# Design review: a nanobody against ribosomal protein uS19

The starting design was a 115-residue nanobody (VHH) that met small ribosomal subunit protein uS19 with CDR2, CDR3 and part of its framework. All structures and outcomes here came from a prediction model's assessment of the interface, and none from an experiment.

Target sequence: MGRSLKKGPFVDEHLMKKVEAQANDEKKKVIKTWSRRSTIFPSFIGYTIAVYDGRKHVPVYIQEDMVGHKLGEFAPTRTYKGHAADDKKTRRK

Starting design: QLQLVESGGGLVQAGGSMRLSCAASRNIVRLSPGWHRQAPGKQRELVAKIYRGEPFYADSVKGRFTISRDNTKNTVYLQMNSLKVEDTAVYYCAAYSLPPMQTYWGQGTQVTVSS

Predicted starting complex, target first:
């Protein structure tokens, strides 16, 4: 594994190690991560990965159609920023 | 509506090569193409997927299979080399969309690898 994949998409080495450590386990424990930038790899399918969204770890069940996406795509962080920008504009009646 | 039609499957000797094709009925440049397979008595599994130009492979096929696409022909390919009996399965083409998350499936093509 080493450092980041040279030609490939980014993945946190510690996250990958946690996935690999449970590959043969019948019951897979939830893996917590702060690595929103990590790419979802095929070996992640079937895990629940709890991804930090700036406040808490959001559980994300990994399926095939998520492969290639970043973990953070499934734990959005827009609540305080997007909400504040839109309120005044849309409710002027 | 999007239709996906696979072709190129058949019988091949172990150690041989085969190329699968998947024709899409409309432009799929903004979709992520992929290949899945289902062997008899097993769950369907992801074989390969392209997302934003990056290929991803199941560990069981890395180094032997290559996924590619030709956007001008709306076609996705799976080049399979060094085939093993364990690669025997029905192979399904798939295309994935982003919001809403949706998957389009082909009918499948049989690949049989004889020893």
């Amino acid at each position: 594994m080493g450092r980041s994949l040279k030609k490939g998409p980014f993945v946190d080495e510690h996250l990958m190690k946690k996935v690999e450590a449970q590959a043969n386990d019948e019951k897979k424990k939830v893996i917590k991560t702060w690595s929103r930038r990590s790419t979802i790899f095929p070996s992640f399918i079937g895990y629940t990965i709890a991804v930090y969204d700036g406040r808490k770890h959001v559980p994300v069940y990994i399926q095939e159609d998520m492969v290639g996406h970043k973990l953070g795509e499934f734990a959005p962080t827009r609540t305080y920023k997007g909400h504040a920008a839109d309120d005044k504009k849309t409710r002027r009646k | 509506q999007l239709q996906l039609v696979e072709s190129g499957g058949g019988l091949v000797q172990a150690g041989g090569s085969m190329r699968l094709s998947c024709a899409a009925s409309r432009n799929i440049v903004r979709l992520s193409p992929g290949w899945h397979r289902q062997a008899p008595g097993k769950q369907r599994e992801l074989v390969a997927k392209i997302y934003r130009g990056e290929p991803f492979y199941a560990d069981s096929v890395k180094g032997r299979f290559t996924i590619s696409r030709d956007n001008t022909k709306n076609t996705v390919y799976l080049q399979m080399n060094s085939l093993k009996v364990e690669d025997t399965a029905v192979y399904y083409c798939a295309a994935y969309s982003l919001p809403p998350m949706q998957t389009y499936w082909g009918q499948g093509t049989q690949v049989t690898v004889s020893s």

Residues are numbered sequentially along each chain, without an antibody scheme.

In CDR2, Phe56 lay among the target's Pro9, Thr39, Phe41, Pro42, Val67 and Gly68, while Glu54 also touched Pro9. Binder Lys49 rested against target Val67 and hydrogen-bonded to the backbone of Asp65 and Val67. Binder Tyr51 covered target Gly68 and His69, with a hydrogen bond to the histidine.

In CDR3, Tyr96 met target Asp65, Leu98 met His69, and Met101 reached Asp65 and Phe74. From the framework, His36 touched target Glu64, and Leu46 sat against Pro42, Ile45, Glu64 and Val67.

Each mutant was made from, and compared with, the best design so far, called the reference.

## CDR2 and the surface around target Pro9 and Pro42

Phe56→His was expected to give a much weaker binder. The mutant could not be placed reliably on the target. Histidine is smaller and more polar than phenylalanine, and probably suited the largely nonpolar patch around target Phe41, Pro42 and Val67 poorly.

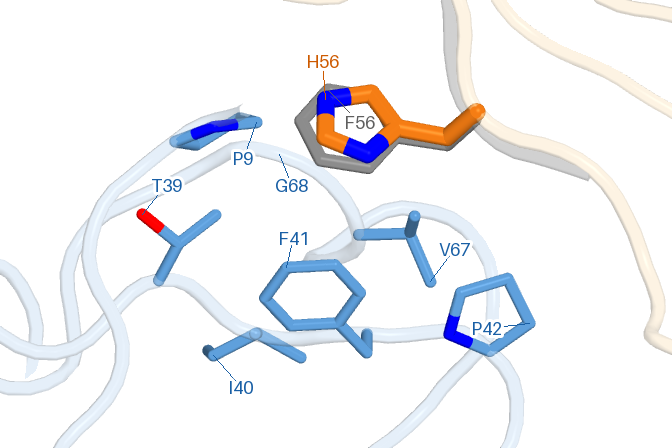
Phe56→His laid onto the reference pose, with the old side chain gray, the new one orange and target residues, including Phe41, Pro42 and Val67, blue. These views use one predicted model apiece and draw its polar contacts as dashes; the text counts only contacts that most of the models share.

Glu54→Asp produced a stronger predicted binder and became the reference. Both acids touched target Pro9, so the contacts did not explain the gain. Aspartate keeps the charge on a shorter side chain, which may have had less freedom to lose on binding.

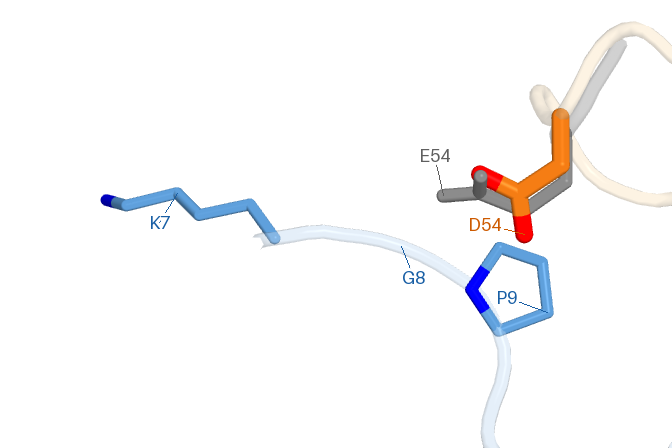
Glu54→Asp beside target Lys7, Gly8 and Pro9.

With Ala58→Trp, the design was expected to bind much more weakly. Alanine had only grazed target Pro42, whereas tryptophan lay against both Pro42 and Ile45. Added contact did not help, perhaps because the bulky indole was hard to accommodate at this edge of the interface.

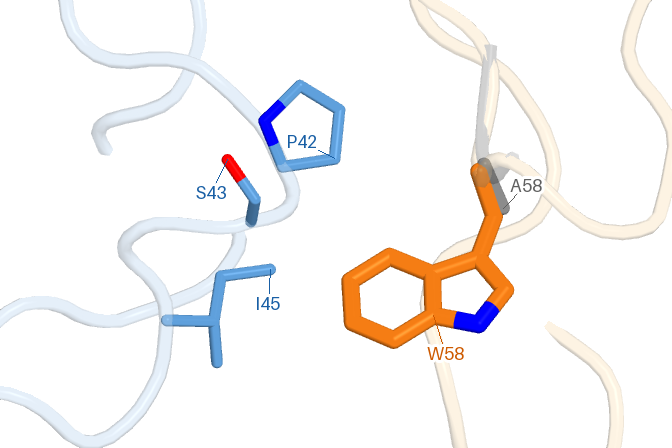
Ala58→Trp near target Pro42, Ser43 and Ile45, with the reference laid onto the mutant's pose.

The Phe56→Leu mutant was predicted to be a far weaker binder, and its position on the target was uncertain. Leucine is nonpolar but lacks the broad, flat ring that had spanned the patch from target Pro9 to Val67. Hydrophobicity alone appeared insufficient.

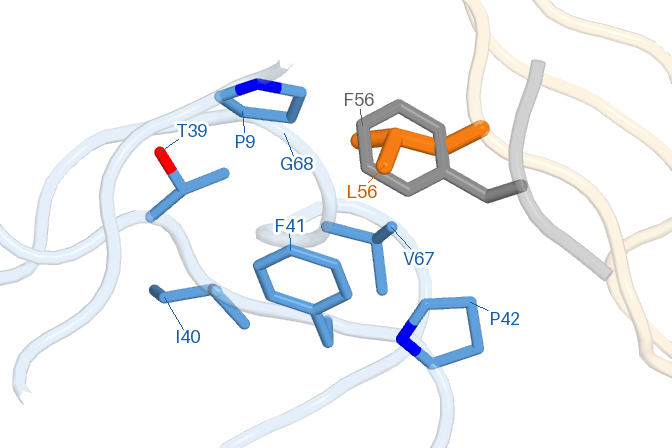
Phe56→Leu among target Pro9, Phe41, Pro42 and Val67.

Much weaker binding was also expected of Phe56→Tyr, which yielded no dependable model of the complex. Tyrosine keeps the ring and adds only a hydroxyl, suggesting that the site lacked either room or a hydrogen-bond partner for that group.

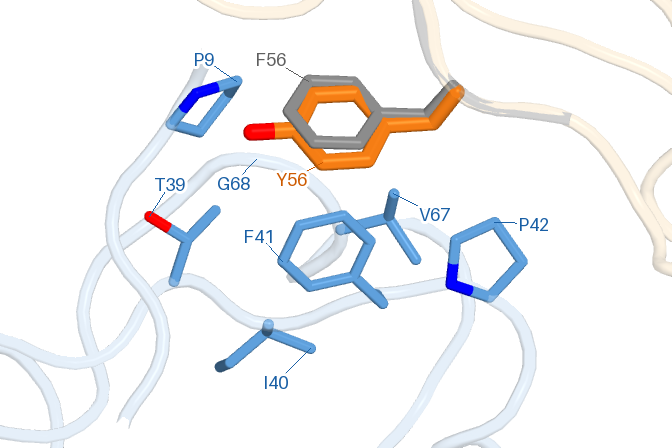
Phe56→Tyr laid onto the reference pose, among target Thr39, Ile40, Phe41 and Pro42.

## CDR2 and the target segment from Glu64 to His69

Lys49→Met made the design a much weaker predicted binder, with no well-defined placement. Methionine approximates lysine's long hydrocarbon stem but cannot donate hydrogen bonds from its side chain. Losing the bonds to the backbone of target Asp65 and Val67 was the likely cost.

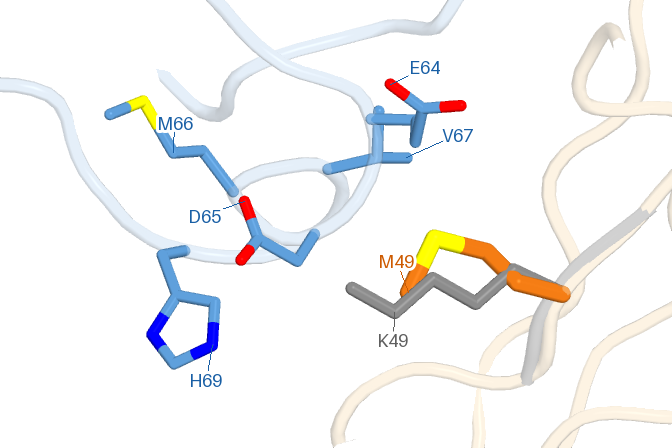
Lys49→Met laid onto the reference pose, facing target Glu64, Asp65 and Val67.

For Tyr51→Gln, the expectation was a far weaker binder. The modelled complex was too uncertain to read contacts from. Glutamine can form hydrogen bonds, so the more telling loss may have been the aromatic face that covered target Gly68 and His69.

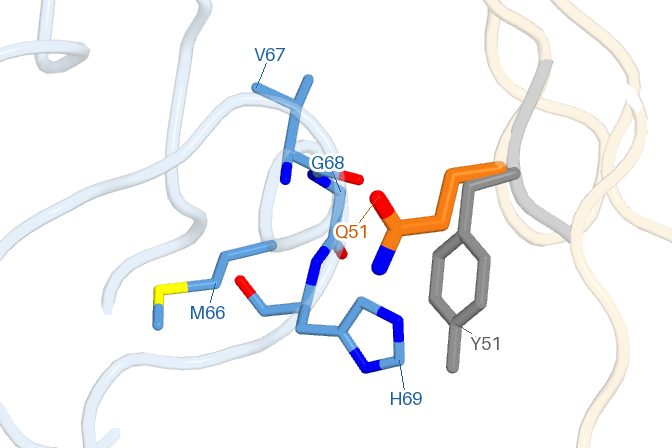
Tyr51→Gln laid onto the reference pose, beside target Gly68 and His69.

## CDR2 positions near Phe56

Ala58→Ile left expected binding about the same, and the reference kept alanine. Like alanine, isoleucine made only glancing contact with target Pro42. The position seemed to tolerate moderate bulk, short of tryptophan, without benefiting from it.

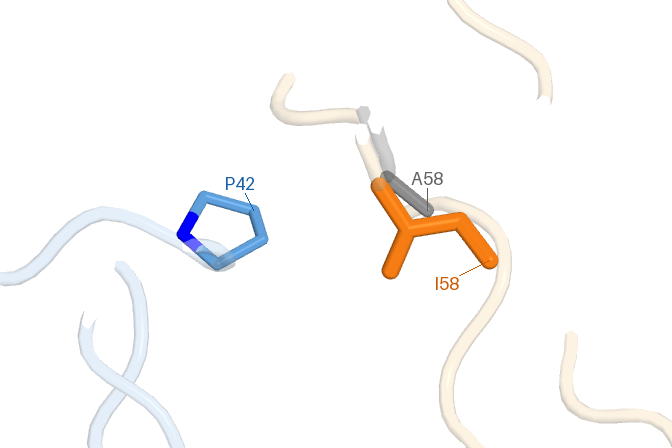
Ala58→Ile next to target Pro42.

Pro55→Thr was expected to be a much weaker binder. The proline had no consistent contact with the target, and the mutant had no trustworthy placement, so contacts offered no explanation. Proline restricts the backbone and may have held CDR2 in a shape that presented the neighbouring Phe56.

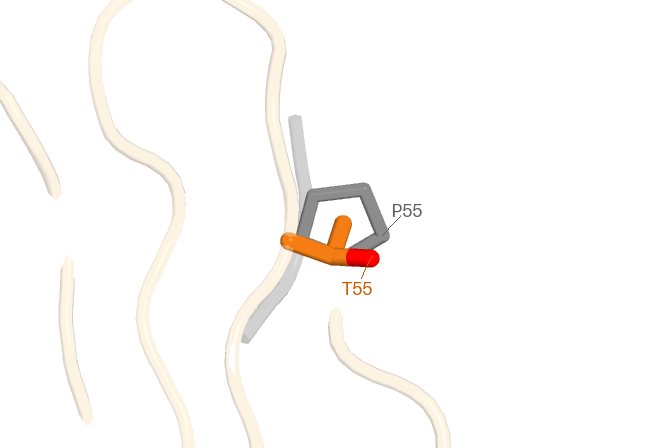
Pro55→Thr laid onto the reference pose, with no target residue near enough to be drawn.

## CDR3 and target Asp65

Tyr96→His gave a stronger expected binder and was carried forward with Asp54. Histidine touched target Asp65, as tyrosine had. Elsewhere, binder Leu46 gained a backbone hydrogen bond with target Glu64, and binder Met101 gained contact with target His69. The smaller ring may have let the surrounding surfaces settle together.

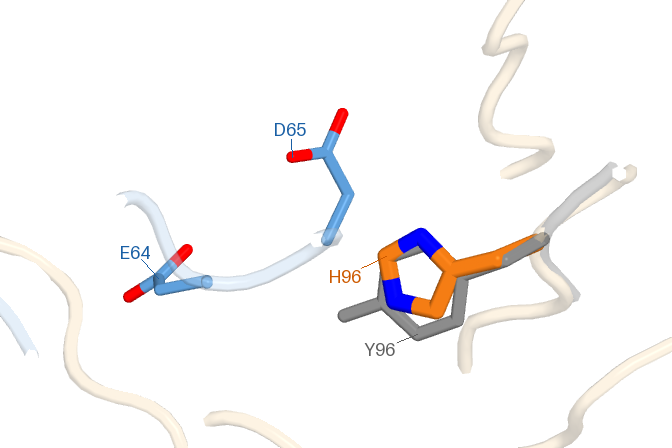
Tyr96→His beside target Glu64 and Asp65.

The Met101→Lys mutant was predicted to bind more strongly and took over as the reference. Methionine had lain against target Asp65 and His69. Lysine stayed against Asp65, formed a salt bridge with it and hydrogen-bonded to target Gln63, while binder Leu98 picked up contacts with target His69 and Phe74. Pairing a positive charge with the acid plausibly drove the gain.

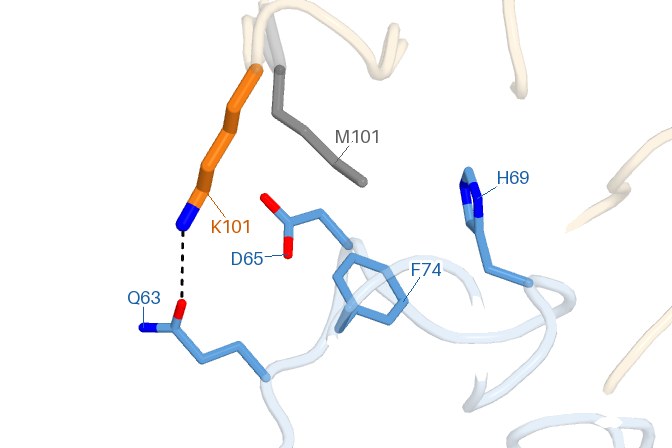
Met101→Lys with target Gln63, Asp65, His69 and Phe74.

## CDR2 and CDR3 along the target's Gln63 to His69

Tyr51→Trp was expected to yield a weaker binder. Tryptophan still covered target Gly68 and His69, but its hydrogen bond went to the Gly68 backbone instead of His69, and binder Leu98 lost contact with target Phe74. The penalty was milder than glutamine's, consistent with a site that favored an aromatic ring of tyrosine's size.

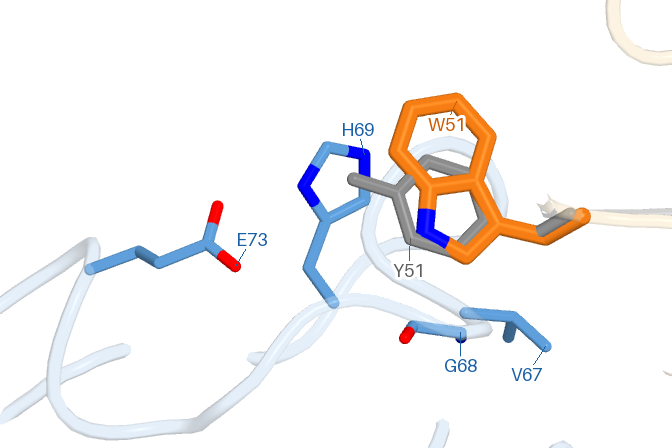
Tyr51→Trp near target Val67, Gly68, His69 and Glu73.

A far weaker binder was predicted for Lys49→His, and no reliable arrangement of the complex emerged. Histidine can donate a hydrogen bond, but it is shorter and mostly neutral. It probably could not reproduce lysine's hold on the target backbone.

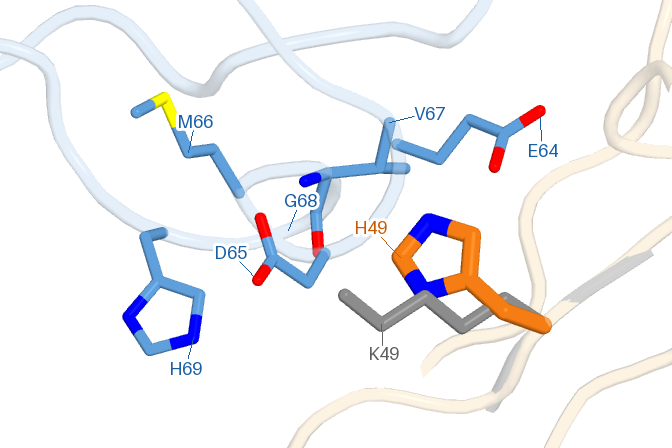
Lys49→His laid onto the reference pose, along target Glu64 to His69.

Lys101→Arg was expected to be a stronger binder and became the reference. Arginine kept the hydrogen bond to target Gln63 and the salt bridge with Asp65, although it no longer nestled against that acid. Binder Tyr51 also lost its hydrogen bond to target His69. These changes did not account for the gain, but the broad guanidinium group may have offered better bonding geometry.

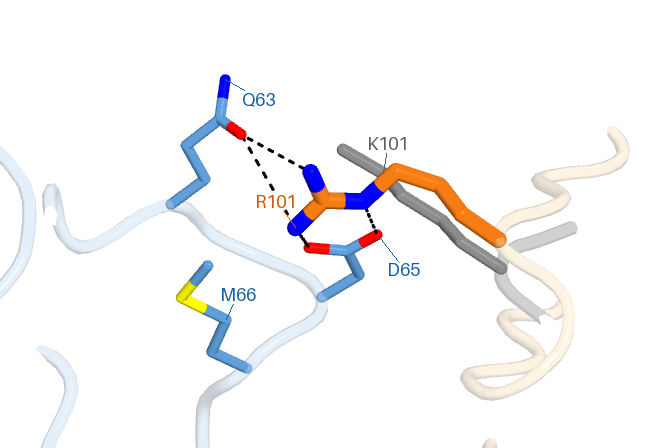
Lys101→Arg facing target Gln63, Asp65 and Met66.

## Nonpolar and polar contacts across the two loops

With Phe56→Ile, predicted binding was much weaker. Isoleucine retained contact with target Pro9, Pro42, Val67 and Gly68 but missed Thr39 and Phe41. Binder Asp54 came away from Pro9, although binder Tyr51 regained its bond to target His69. As with leucine, an aliphatic side chain apparently could not fill the ring's place.

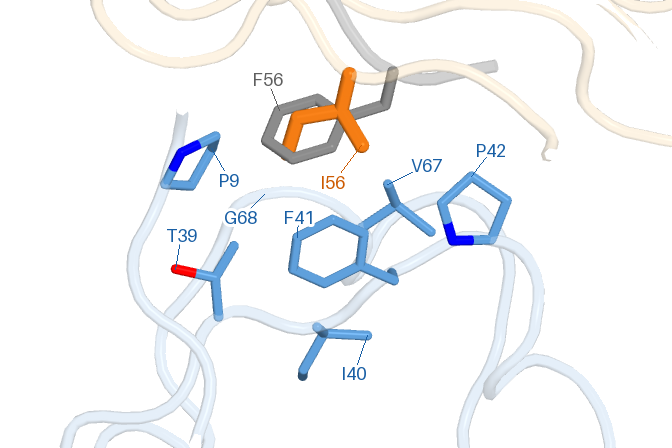
Phe56→Ile among target Pro9, Thr39, Phe41, Pro42 and Val67.

Arg101→Leu resulted in a much weaker expected binder. Leucine touched target Asp65 but offered neither the salt bridge nor the hydrogen bond to Gln63. Binder Leu98 also lost contact with target Asp65, Met66 and Phe74, and a new hydrogen bond from binder His36 to target Glu64 did not compensate. Together with methionine, leucine pointed to a preference for positive charge here.

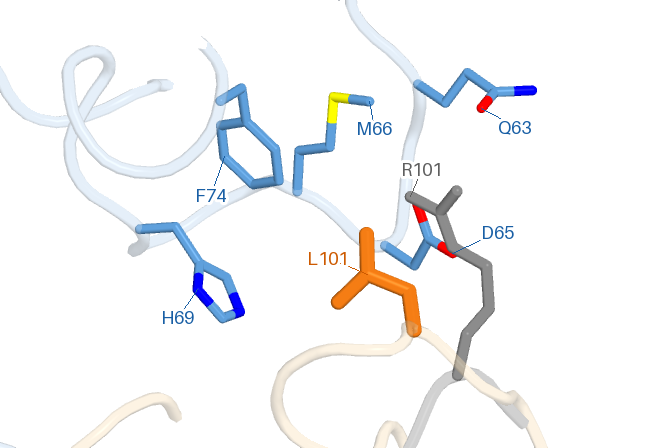
Arg101→Leu with target Gln63, Asp65, Met66 and Phe74.

The Lys49→Val mutant was expected to bind far more weakly. In this reference, lysine hydrogen-bonded to the backbone of target Glu64, Asp65 and Val67. Valine kept only the nonpolar contact with Val67, the nanobody shifted, and binder Leu98 left target His69. Like methionine and histidine, valine lacked the long reach to a charged tip that seemed to anchor CDR2.

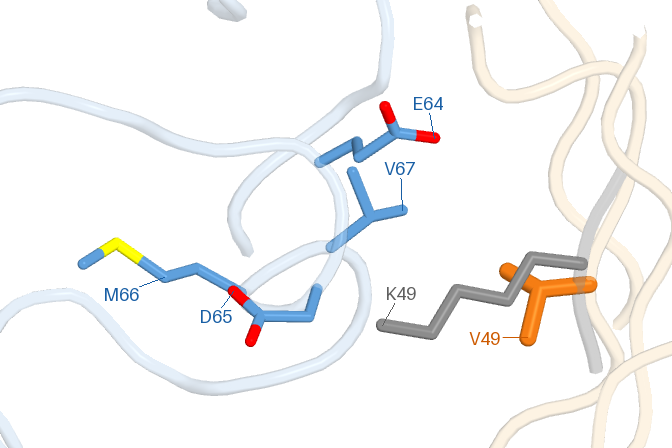
Lys49→Val opposite target Glu64, Asp65, Met66 and Val67.

Tyr57→Arg was predicted to be a comparable binder and was not carried forward. Both side chains merely brushed target Pro42, which probably explained why so different a chemistry mattered so little.

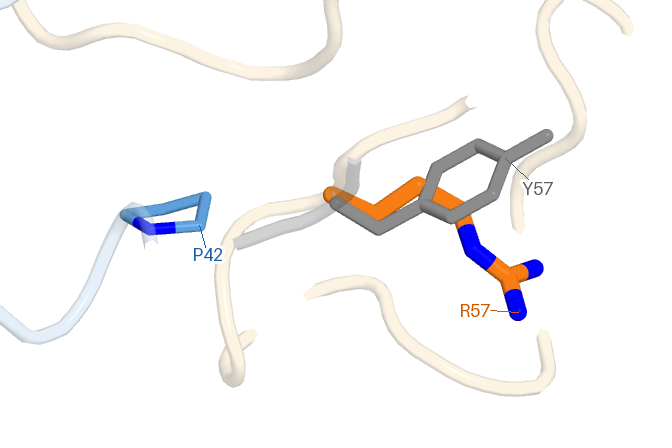
Tyr57→Arg near target Pro42.

## The whole interface

The best design of the series combined Glu54→Asp, Tyr96→His and Met101→Arg, the last by way of lysine. It was expected to be a much stronger binder than the starting design, and its interface was modelled with confidence.

Final design: QLQLVESGGGLVQAGGSMRLSCAASRNIVRLSPGWHRQAPGKQRELVAKIYRGDPFYADSVKGRFTISRDNTKNTVYLQMNSLKVEDTAVYYCAAHSLPPRQTYWGQGTQVTVSS

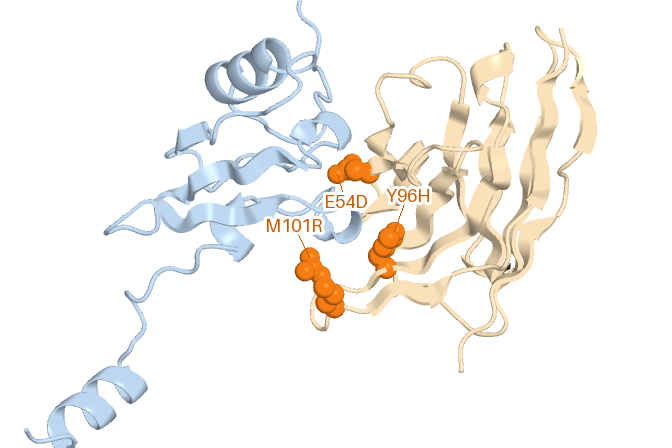
The final complex, with the target pale blue, the binder pale orange and the side chains that differ from the start as orange spheres.

In CDR2, the predictions favored phenylalanine at binder position 56 for the patch around target Phe41, Pro42 and Val67, lysine at 49 for the backbone of Glu64, Asp65 and Val67, and tyrosine at 51 over Gly68 and His69. Aspartate was preferred to glutamate at 54, and proline to threonine at 55, possibly for loop shape.

In CDR3, they favored a long, positive side chain at 101 facing target Gln63 and Asp65, with arginine ahead of lysine, and histidine over tyrosine at 96. Binder His36, Leu46 and Leu98 completed the interface but were never varied.

The predictions argued against histidine, tyrosine or aliphatic replacements for binder Phe56, uncharged residues at 49 or 101, glutamine or tryptophan at 51, and tryptophan at 58. They left some freedom at the rim, where arginine at 57 and isoleucine at 58 made little difference.